Student: The target is HicA, the toxin of a toxin-antitoxin pair from Halobacteria: MPEPLRAKSGELTVDEILAAVREGRRVLVEAEMMGSVHEVSLRHDGTTFYCDTPTTLHKHEDEEGMRNCILKMGYARDEE

The starting binder is an antibody Fv: VH: DVQLQESGPGLVKPSQSLSLTCSVTGYSITSRVLWNWIRQFPGNKLEWMGYITGSGRTVYNPSLKNRVSITRDTSKNQFFLKLNSVTAEDTARYYCTRILAFDIYWGQGTLVTVSA VL: DIVMTQSQKFMSTSVGDRVSITCKASQNDIEMVAWYQQKPGQSPKLLIYSATLRQTGVPDRFTGSGSGTDFTLTINNMKSEDLADYFCQQLHELPDTFGAGTKLELK

This is the structural model for those sequences.
């Protein structure tokens, strides 16, 4: 298995994250949520995109849903 | 503390454009968050209109059929709503919001009436 | 679009009652669900996020439950200050959508 890609929130663009997960690589993002720092696992199993947080697993059937999740949760660098 | 305040004309004539300002204090609008416009109709129904990101990327509700635009002025820490070709059905209370995950801030809202 | 249905438009209740307000999603496996309280003349106030998690400062008599398509906001030991409109919202996919609301009224 390829090594996970590790990043802090905002280090990677949403497109960089999506490219990595589509290639089967996990992306581990250090994110601050509700005053605490957490590690979130972002991945794609060939069918479904996942945002695996310490409290919940968010599933998305397509790339647009995953893109919205990544942006809404603040995991990625936002570019014009 | 983060505060959002809507402002703009409270009365707009049909077929004209509705223009609103959201003034943000205590937080930079260039941060990695979503800056939204949401409206509430008479009868309390809520509708998400769209957002602008900290970098200026926009996404709109398709139900508004390209009548909406959201822009910003980072030097004033403000973002804006423009809704074209308004009718009486656009009468609503308009809110600006900041969303990052479930850390959600709402302005007080401003009533806009569309009437001749 | 995900449709959020609150089938009960009005609910009559009494102080001290246990009240359950329901919300049904048109799509399975959503988890980014919020509940709001709105009193006359005020903006919506977030009560519950991620379907079950209580926002800071919200009394523990408010609980959120449910998963998949069926979500419930429960108020235990209802107080007069809890008379308000209640809305669910999904933030799972765009466009973000809201239930039509449930108004709590005194019997």
């Amino acid at each position: 298995m390829p090594e996970p890609l590790r990043a802090k929130s905002g280090e990677l663009t949403v497109d960089e994250i999506l490219a990595a997960v589509r290639e089967g690589r996990r992306v581990l993002v250090e994110a601050e949520m509700m005053g605490s720092v957490h590690e979130v696992s972002l991945r794609h199993d060939g069918t479904t995109f996942y945002c695996d947080t310490p409290t919940t697993l968010h599933k998305h059937e397509d790339e647009e849903g995953m893109r919205n999740c990544i942006l809404k949760m603040g995991y990625a660098r936002d570019e014009e | 503390d983060v505060q959002l305040q809507e402002s703009g004309p409270g009365l707009v004539k049909p077929s004209q454009s509705l223009s609103l300002t959201c003034s943000v204090t205590g937080y930079s609008i260039t941060s990695r968050v979503l800056w939204n416009w949401i409206r509430q109709f008479p009868g309390n129904k809520l509708e998400w209109m769209g957002y602008i990101t900290g970098s200026g990327r926009t996404v709109y509700n398709p139900s508004l059929k390209n009548r909406v635009s959201i822009t910003r002025d980072t030097s004033k820490n403000q973002f804006f709503l423009k809704l074209n070709s308004v009718t009486a059905e656009d009468t609503a209370r308009y809110y600006c919001t900041r969303i990052l995950a479930f850390d959600i801030y709402w302005g007080q809202g401003t009533l806009v009436t569309v009437s001749a | 679009d995900i449709v959020m249905t609150q089938s009960q438009k009005f609910m009559s209740t009494s102080v001290g009652d246990r009240v359950s307000i329901t919300c049904k999603a048109s799509q399975n496996d959503i988890e980014m669900v919020a509940w709001y309280q709105q009193k006359p003349g005020q903006s919506p106030k977030l009560l519950i996020y991620s379907a079950t998690l209580r926002q800071t400062g919200v009394p523990d008599r408010f609980t959120g439950s449910g998963s998949g398509t069926d979500f419930t906001l429960t108020i235990n030991n209802m107080k007069s200050e809890d008379l308000a409109d209640y809305f669910c919202q999904q933030l799972h996919e765009l466009p973000d959508t809201f239930g039509a609301g449930t108004k709590l009224e005194l019997k």

Where do they meet?

Tutor: Around the target helix bearing Asn68, Lys72 and Met73, plus a strand with His58 and a loop with Asp78. Antibody residues carry H: or L: for heavy or light, numbered sequentially along each chain; unprefixed residues are the target's. All structures and effects on binding here are computed, not measured.

Student: Round one puts asparagine in place of H:Thr30, threonine in place of L:Glu31 and asparagine in place of L:Leu53. What happens?

Tutor: Of the old residues, only L:Glu31 reaches the target, grazing Thr56, Leu57 and His58. Predicted binding is much stronger, so this becomes the reference, the design that new swaps build on and are compared with. L:Thr31 rests against Thr56 and hydrogen-bonds to His58, L:Asn53 brushes Thr55 and Thr56, and H:Asn30 makes no lasting contact. Threonine's short polar side chain may suit the strand, but no swap is isolated.

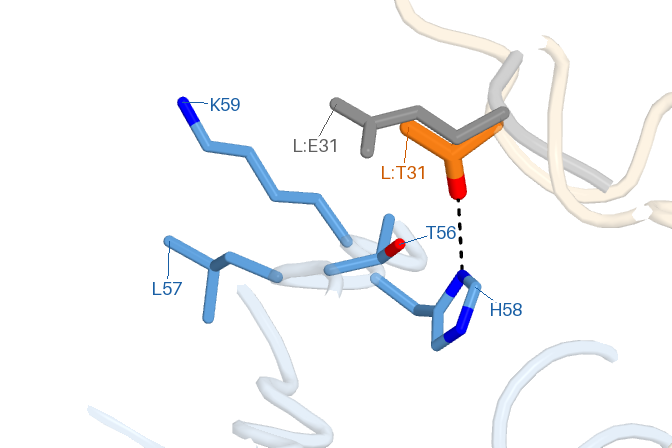
Threonine in place of L:Glu31 near Thr56 and His58, with the old side chain gray, the new one orange and target residues blue. Dashes in these pictures mark polar contacts in a single prediction; the discussion ignores those that don't recur across predictions.

Student: What about tyrosine in place of both H:Gly54 and H:Phe102, with aspartate in place of L:Leu91?

Tutor: H:Gly54 has no stable contact, and H:Phe102 leans on Met73. L:Leu91 lies against Lys72, its backbone hydrogen-bonding to Asn68 and Lys72. The variant ranks worse. H:Tyr54 meets Arg77 and Asp78, H:Tyr102 adds Met33, and L:Asp91 forms a salt bridge with Lys72. However, leucine's backbone bonds disappear and L:Met32 leaves Lys72, which may outweigh the gains.

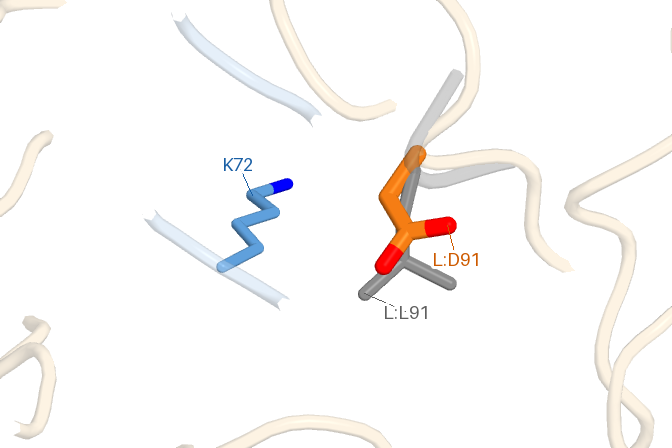
Aspartate in place of L:Leu91, beside Lys72.

Student: And the same H:Gly54 and L:Leu91 swaps, with alanine in place of L:Gln55?

Tutor: L:Gln55 only skims Met34. Predicted affinity falls sharply. The alanine loses that touch, while H:Tyr54 and L:Asp91 behave as before. The missing backbone bonds are again a possible cause.

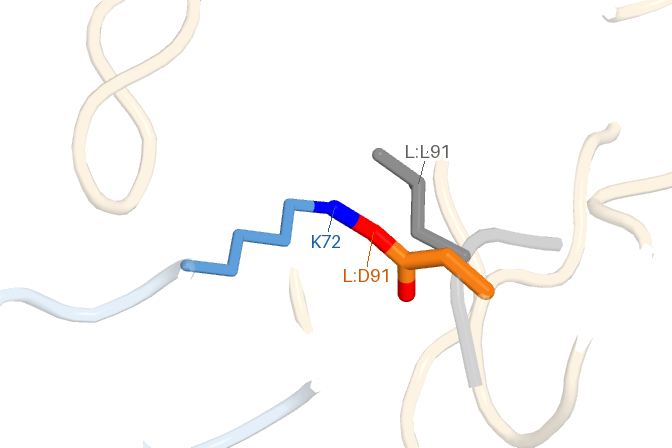
Lys72 with aspartate in place of L:Leu91.

Student: Suppose the H:Phe102 and L:Leu91 swaps come with glutamate in place of L:Thr31?

Tutor: That threonine holds Thr56 and His58, and the combination is predicted to be deleterious. Glutamate merely grazes Leu57, although H:Tyr102 hydrogen-bonds to His58 and L:Asp91 pairs with Lys72. Losing threonine's hold on the strand may contribute.

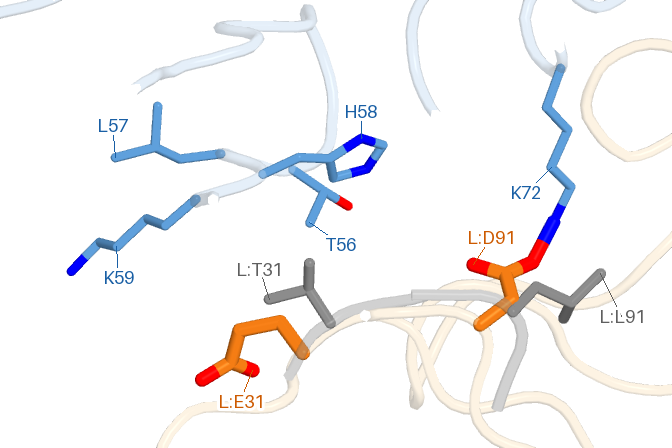
Glutamate in place of L:Thr31 and aspartate in place of L:Leu91, with Thr56, His58 and Lys72.

Student: What does aspartate in place of L:Leu91 do alone?

Tutor: Starting from the same leucine contacts with Asn68 and Lys72, predicted binding is far weaker. The salt bridge forms, but this position's backbone bonds go, and L:His92 loses His60 and Asn68. In this reference, the charge pair apparently fails to repay the disturbance to the loop.

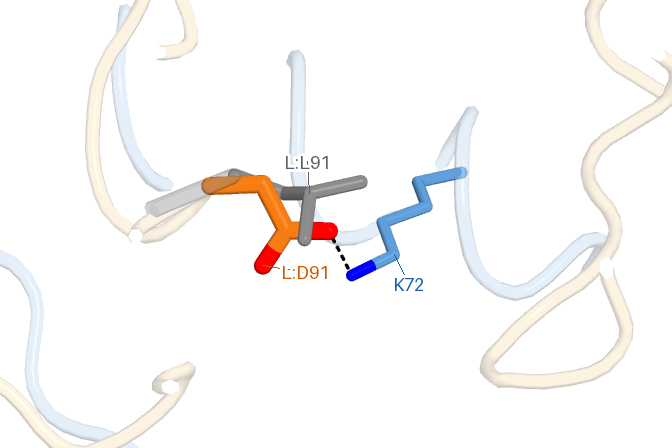
Aspartate in place of L:Leu91, shown with Lys72.

Student: How about asparagine in place of H:Ile29, tyrosine in place of H:Phe102 and alanine in place of L:Gln55?

Tutor: H:Ile29 has no regular partner, H:Phe102 touches Met73, and L:Gln55 skims Met34. This ranks better, and all three swaps enter the reference. H:Tyr102 nestles among Met33, Met34 and Met73 and hydrogen-bonds to Tyr75. The other two make no lasting contact, though the backbones of H:Ser31 and Asp78 now bond. Aromatic rings sit well against methionine, but indirect effects could matter as much.

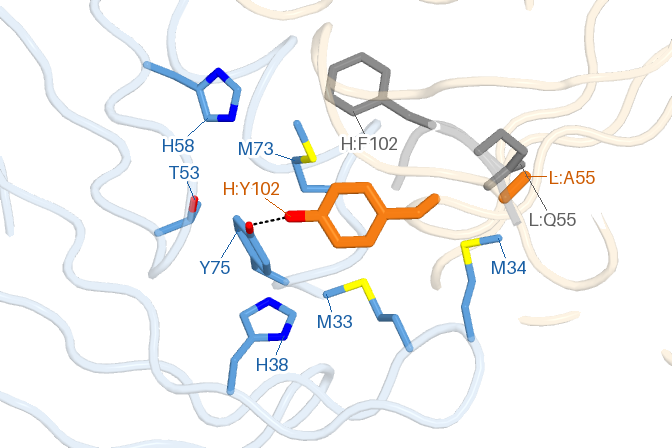
Tyrosine in place of H:Phe102 and alanine in place of L:Gln55, with Met33, Met34, Met73 and Tyr75.

Student: Round seven has histidine in place of H:Thr53, lysine in place of H:Arg57 and tryptophan in place of L:Leu91. How does it fare?

Tutor: H:Thr53 hydrogen-bonds to Asp78, H:Arg57 makes a salt bridge with it, and L:Leu91 engages Asn68 and Lys72. Predicted affinity falls. Both new heavy-chain residues touch Leu71 instead of Asp78, and lysine, like arginine, sits near positive Arg67. Tryptophan covers Lys72 and Met73 without the backbone bonds. Trading polar bonds for bulk probably hurts.

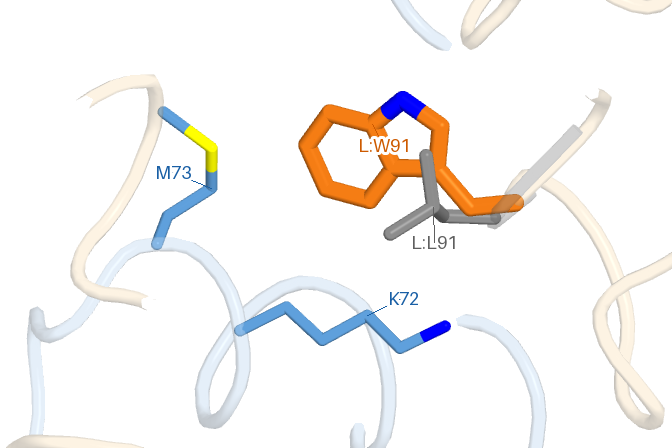
Tryptophan in place of L:Leu91, beside Lys72 and Met73.

Student: And isoleucine in place of L:Leu94?

Tutor: The leucine rests on Asn68. This swap is predicted to be neutral, so the reference stands. Isoleucine makes the same contact, suggesting either shape serves.

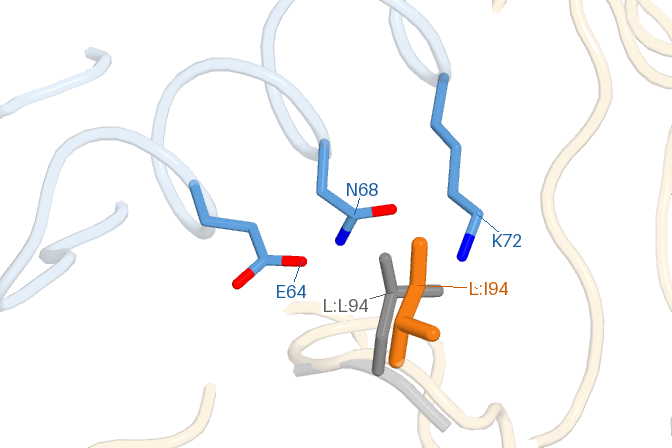
Isoleucine in place of L:Leu94, with Glu64, Asn68 and Lys72.

Student: Valine in place of H:Tyr51?

Tutor: The tyrosine lightly brushes Leu71 and Lys72. The variant ranks about the same and is not kept. Valine falls short of the target, so those touches seem dispensable.

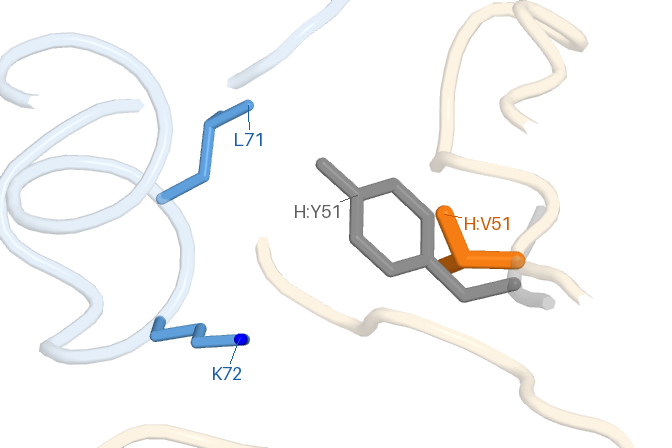
Valine in place of H:Tyr51, with Leu71 and Lys72.

Student: What follows from asparagine in place of H:Leu34?

Tutor: This leucine presses against Leu71 and Lys72. Predicted binding is weaker. Asparagine hardly reaches either, and its amide is probably a poor match for Leu71 and lysine's hydrocarbon stem.

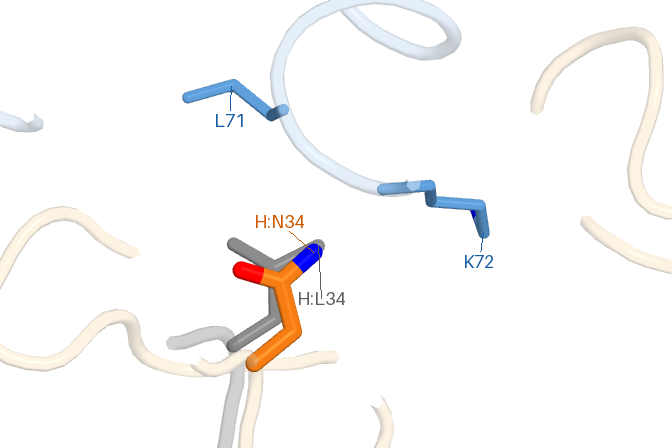
Asparagine in place of H:Leu34, near Leu71 and Lys72.

Student: And phenylalanine in place of L:Met32?

Tutor: The methionine lies among His58, Cys69, Lys72 and Met73. Replacing it is predicted to be deleterious. The ring keeps all but Lys72, and H:Tyr102 loses its bond to Tyr75. A flexible chain may fit here better than a rigid ring.

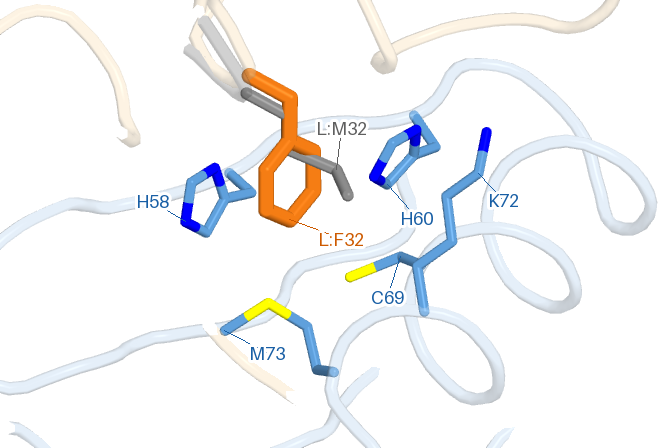
Phenylalanine in place of L:Met32, with His58, Cys69, Lys72 and Met73.

Student: Tyrosine in place of H:Thr53?

Tutor: The threonine both touches and hydrogen-bonds to Asp78. Tyrosine ranks worse. It bonds to Asn68 and leans on Leu71, abandoning Asp78 as histidine does. A small hydroxyl side chain seems better placed for that carboxylate.

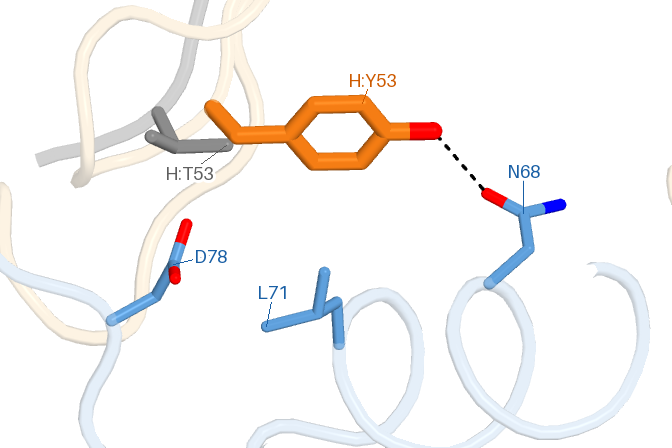
Tyrosine in place of H:Thr53, with Asn68, Leu71 and Asp78.

Student: What of phenylalanine in place of H:Tyr102, with glutamine in place of both H:Asp103 and L:Asn53?

Tutor: H:Tyr102 contacts the methionine patch and Tyr75, H:Asp103 grazes Met34, and L:Asn53 now hydrogen-bonds to Thr55. Predicted affinity is essentially unchanged, and the reference stays. Phenylalanine lies against Lys72 and Met73, with a backbone bond to Lys72. H:Gln103 still grazes Met34, and L:Gln53 rests on Thr55. Gains may offset losses, so tyrosine's hydroxyl does not look essential.

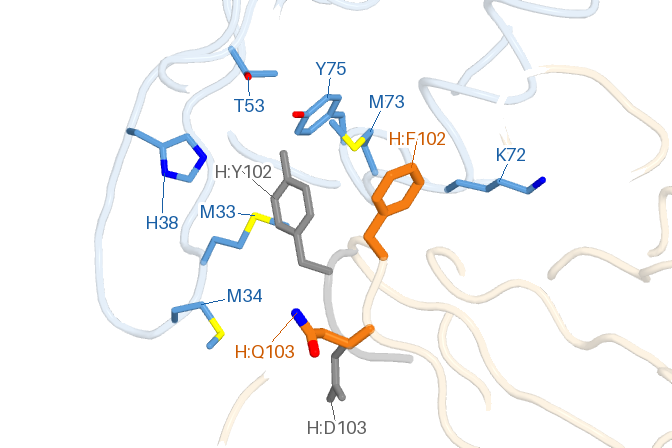
Phenylalanine in place of H:Tyr102 and glutamine in place of H:Asp103, with Met34, Lys72, Met73 and Tyr75.

Student: And aspartate in place of L:Leu91 on the current reference?

Tutor: Leucine still touches Lys72, with backbone bonds to it and Asn68. Here the swap is predicted to be beneficial, and it joins the reference. Aspartate forms the Lys72 salt bridge while keeping the backbone bond to Asn68, as L:His92 also does. That may explain the reversal from round five. The backgrounds differ only by round six's swaps, but the contacts do not reveal which matter.

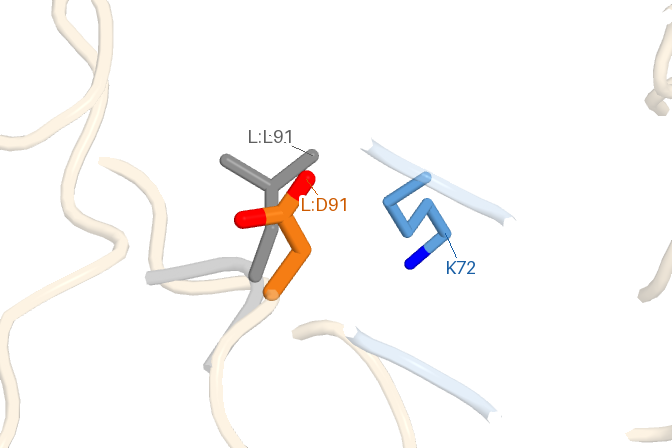
Aspartate in place of L:Leu91, next to Lys72.

Student: What about leucine in place of L:Asn53, isoleucine in place of L:Thr56 and histidine in place of L:Asp91?

Tutor: L:Asn53 bonds to Thr55, L:Thr56 skims Met34, and L:Asp91 holds Asn68 and Lys72. Predicted binding is weaker. Leucine only brushes Met33 and Thr55, isoleucine has no lasting contact, and histidine scarcely meets Asn68 and Lys72. The lost polar bonds are the likely cost, though it cannot be divided among the swaps.

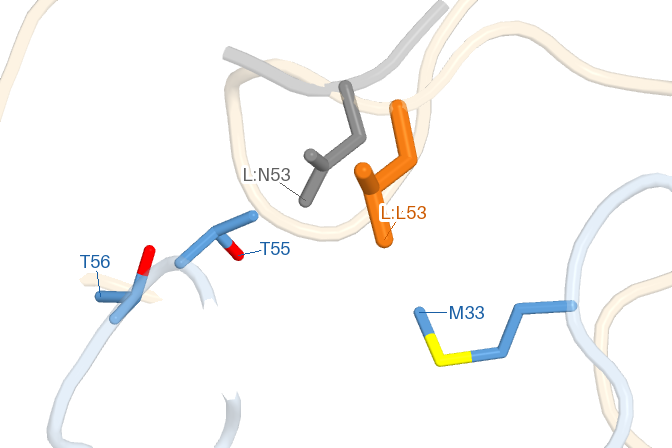
Leucine in place of L:Asn53, with the target's Met33, Thr55 and Thr56.

Student: Which design ranks best overall?

Tutor: The one from round fourteen, which ranks far better than the start and has a confidently predicted interface: VH: DVQLQESGPGLVKPSQSLSLTCSVTGYSNNSRVLWNWIRQFPGNKLEWMGYITGSGRTVYNPSLKNRVSITRDTSKNQFFLKLNSVTAEDTARYYCTRILAYDIYWGQGTLVTVSA VL: DIVMTQSQKFMSTSVGDRVSITCKASQNDITMVAWYQQKPGQSPKLLIYSATNRATGVPDRFTGSGSGTDFTLTINNMKSEDLADYFCQQDHELPDTFGAGTKLELK

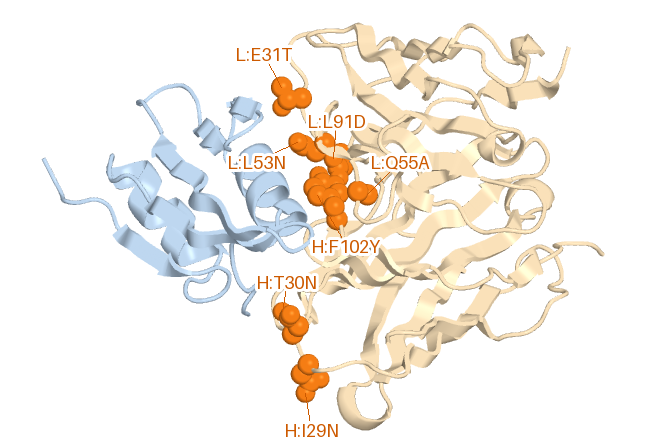
The whole final complex, with the target pale blue, the binder pale orange and side chains that differ from the start as orange spheres.

Student: So what does this target want from a binder?

Tutor: The predictions favor surrounding Lys72 with nonpolar H:Leu34, flexible L:Met32 and the carboxylates of L:Asp96 and L:Asp91, the latter helping only in the setting where the loop keeps its backbone bonds to Asn68. They also favor small, polar H:Thr53 at Asp78. Grouped swaps give less certain support to an aromatic ring at H:102 against Met73, and to short polar residues at L:31 and L:53 facing His58 and Thr55. H:51 and L:94 tolerate the swaps tried. The predictions argue against rings at H:53 or L:32, a polar amide at H:34, and adding a salt bridge at the expense of the surrounding backbone bonds.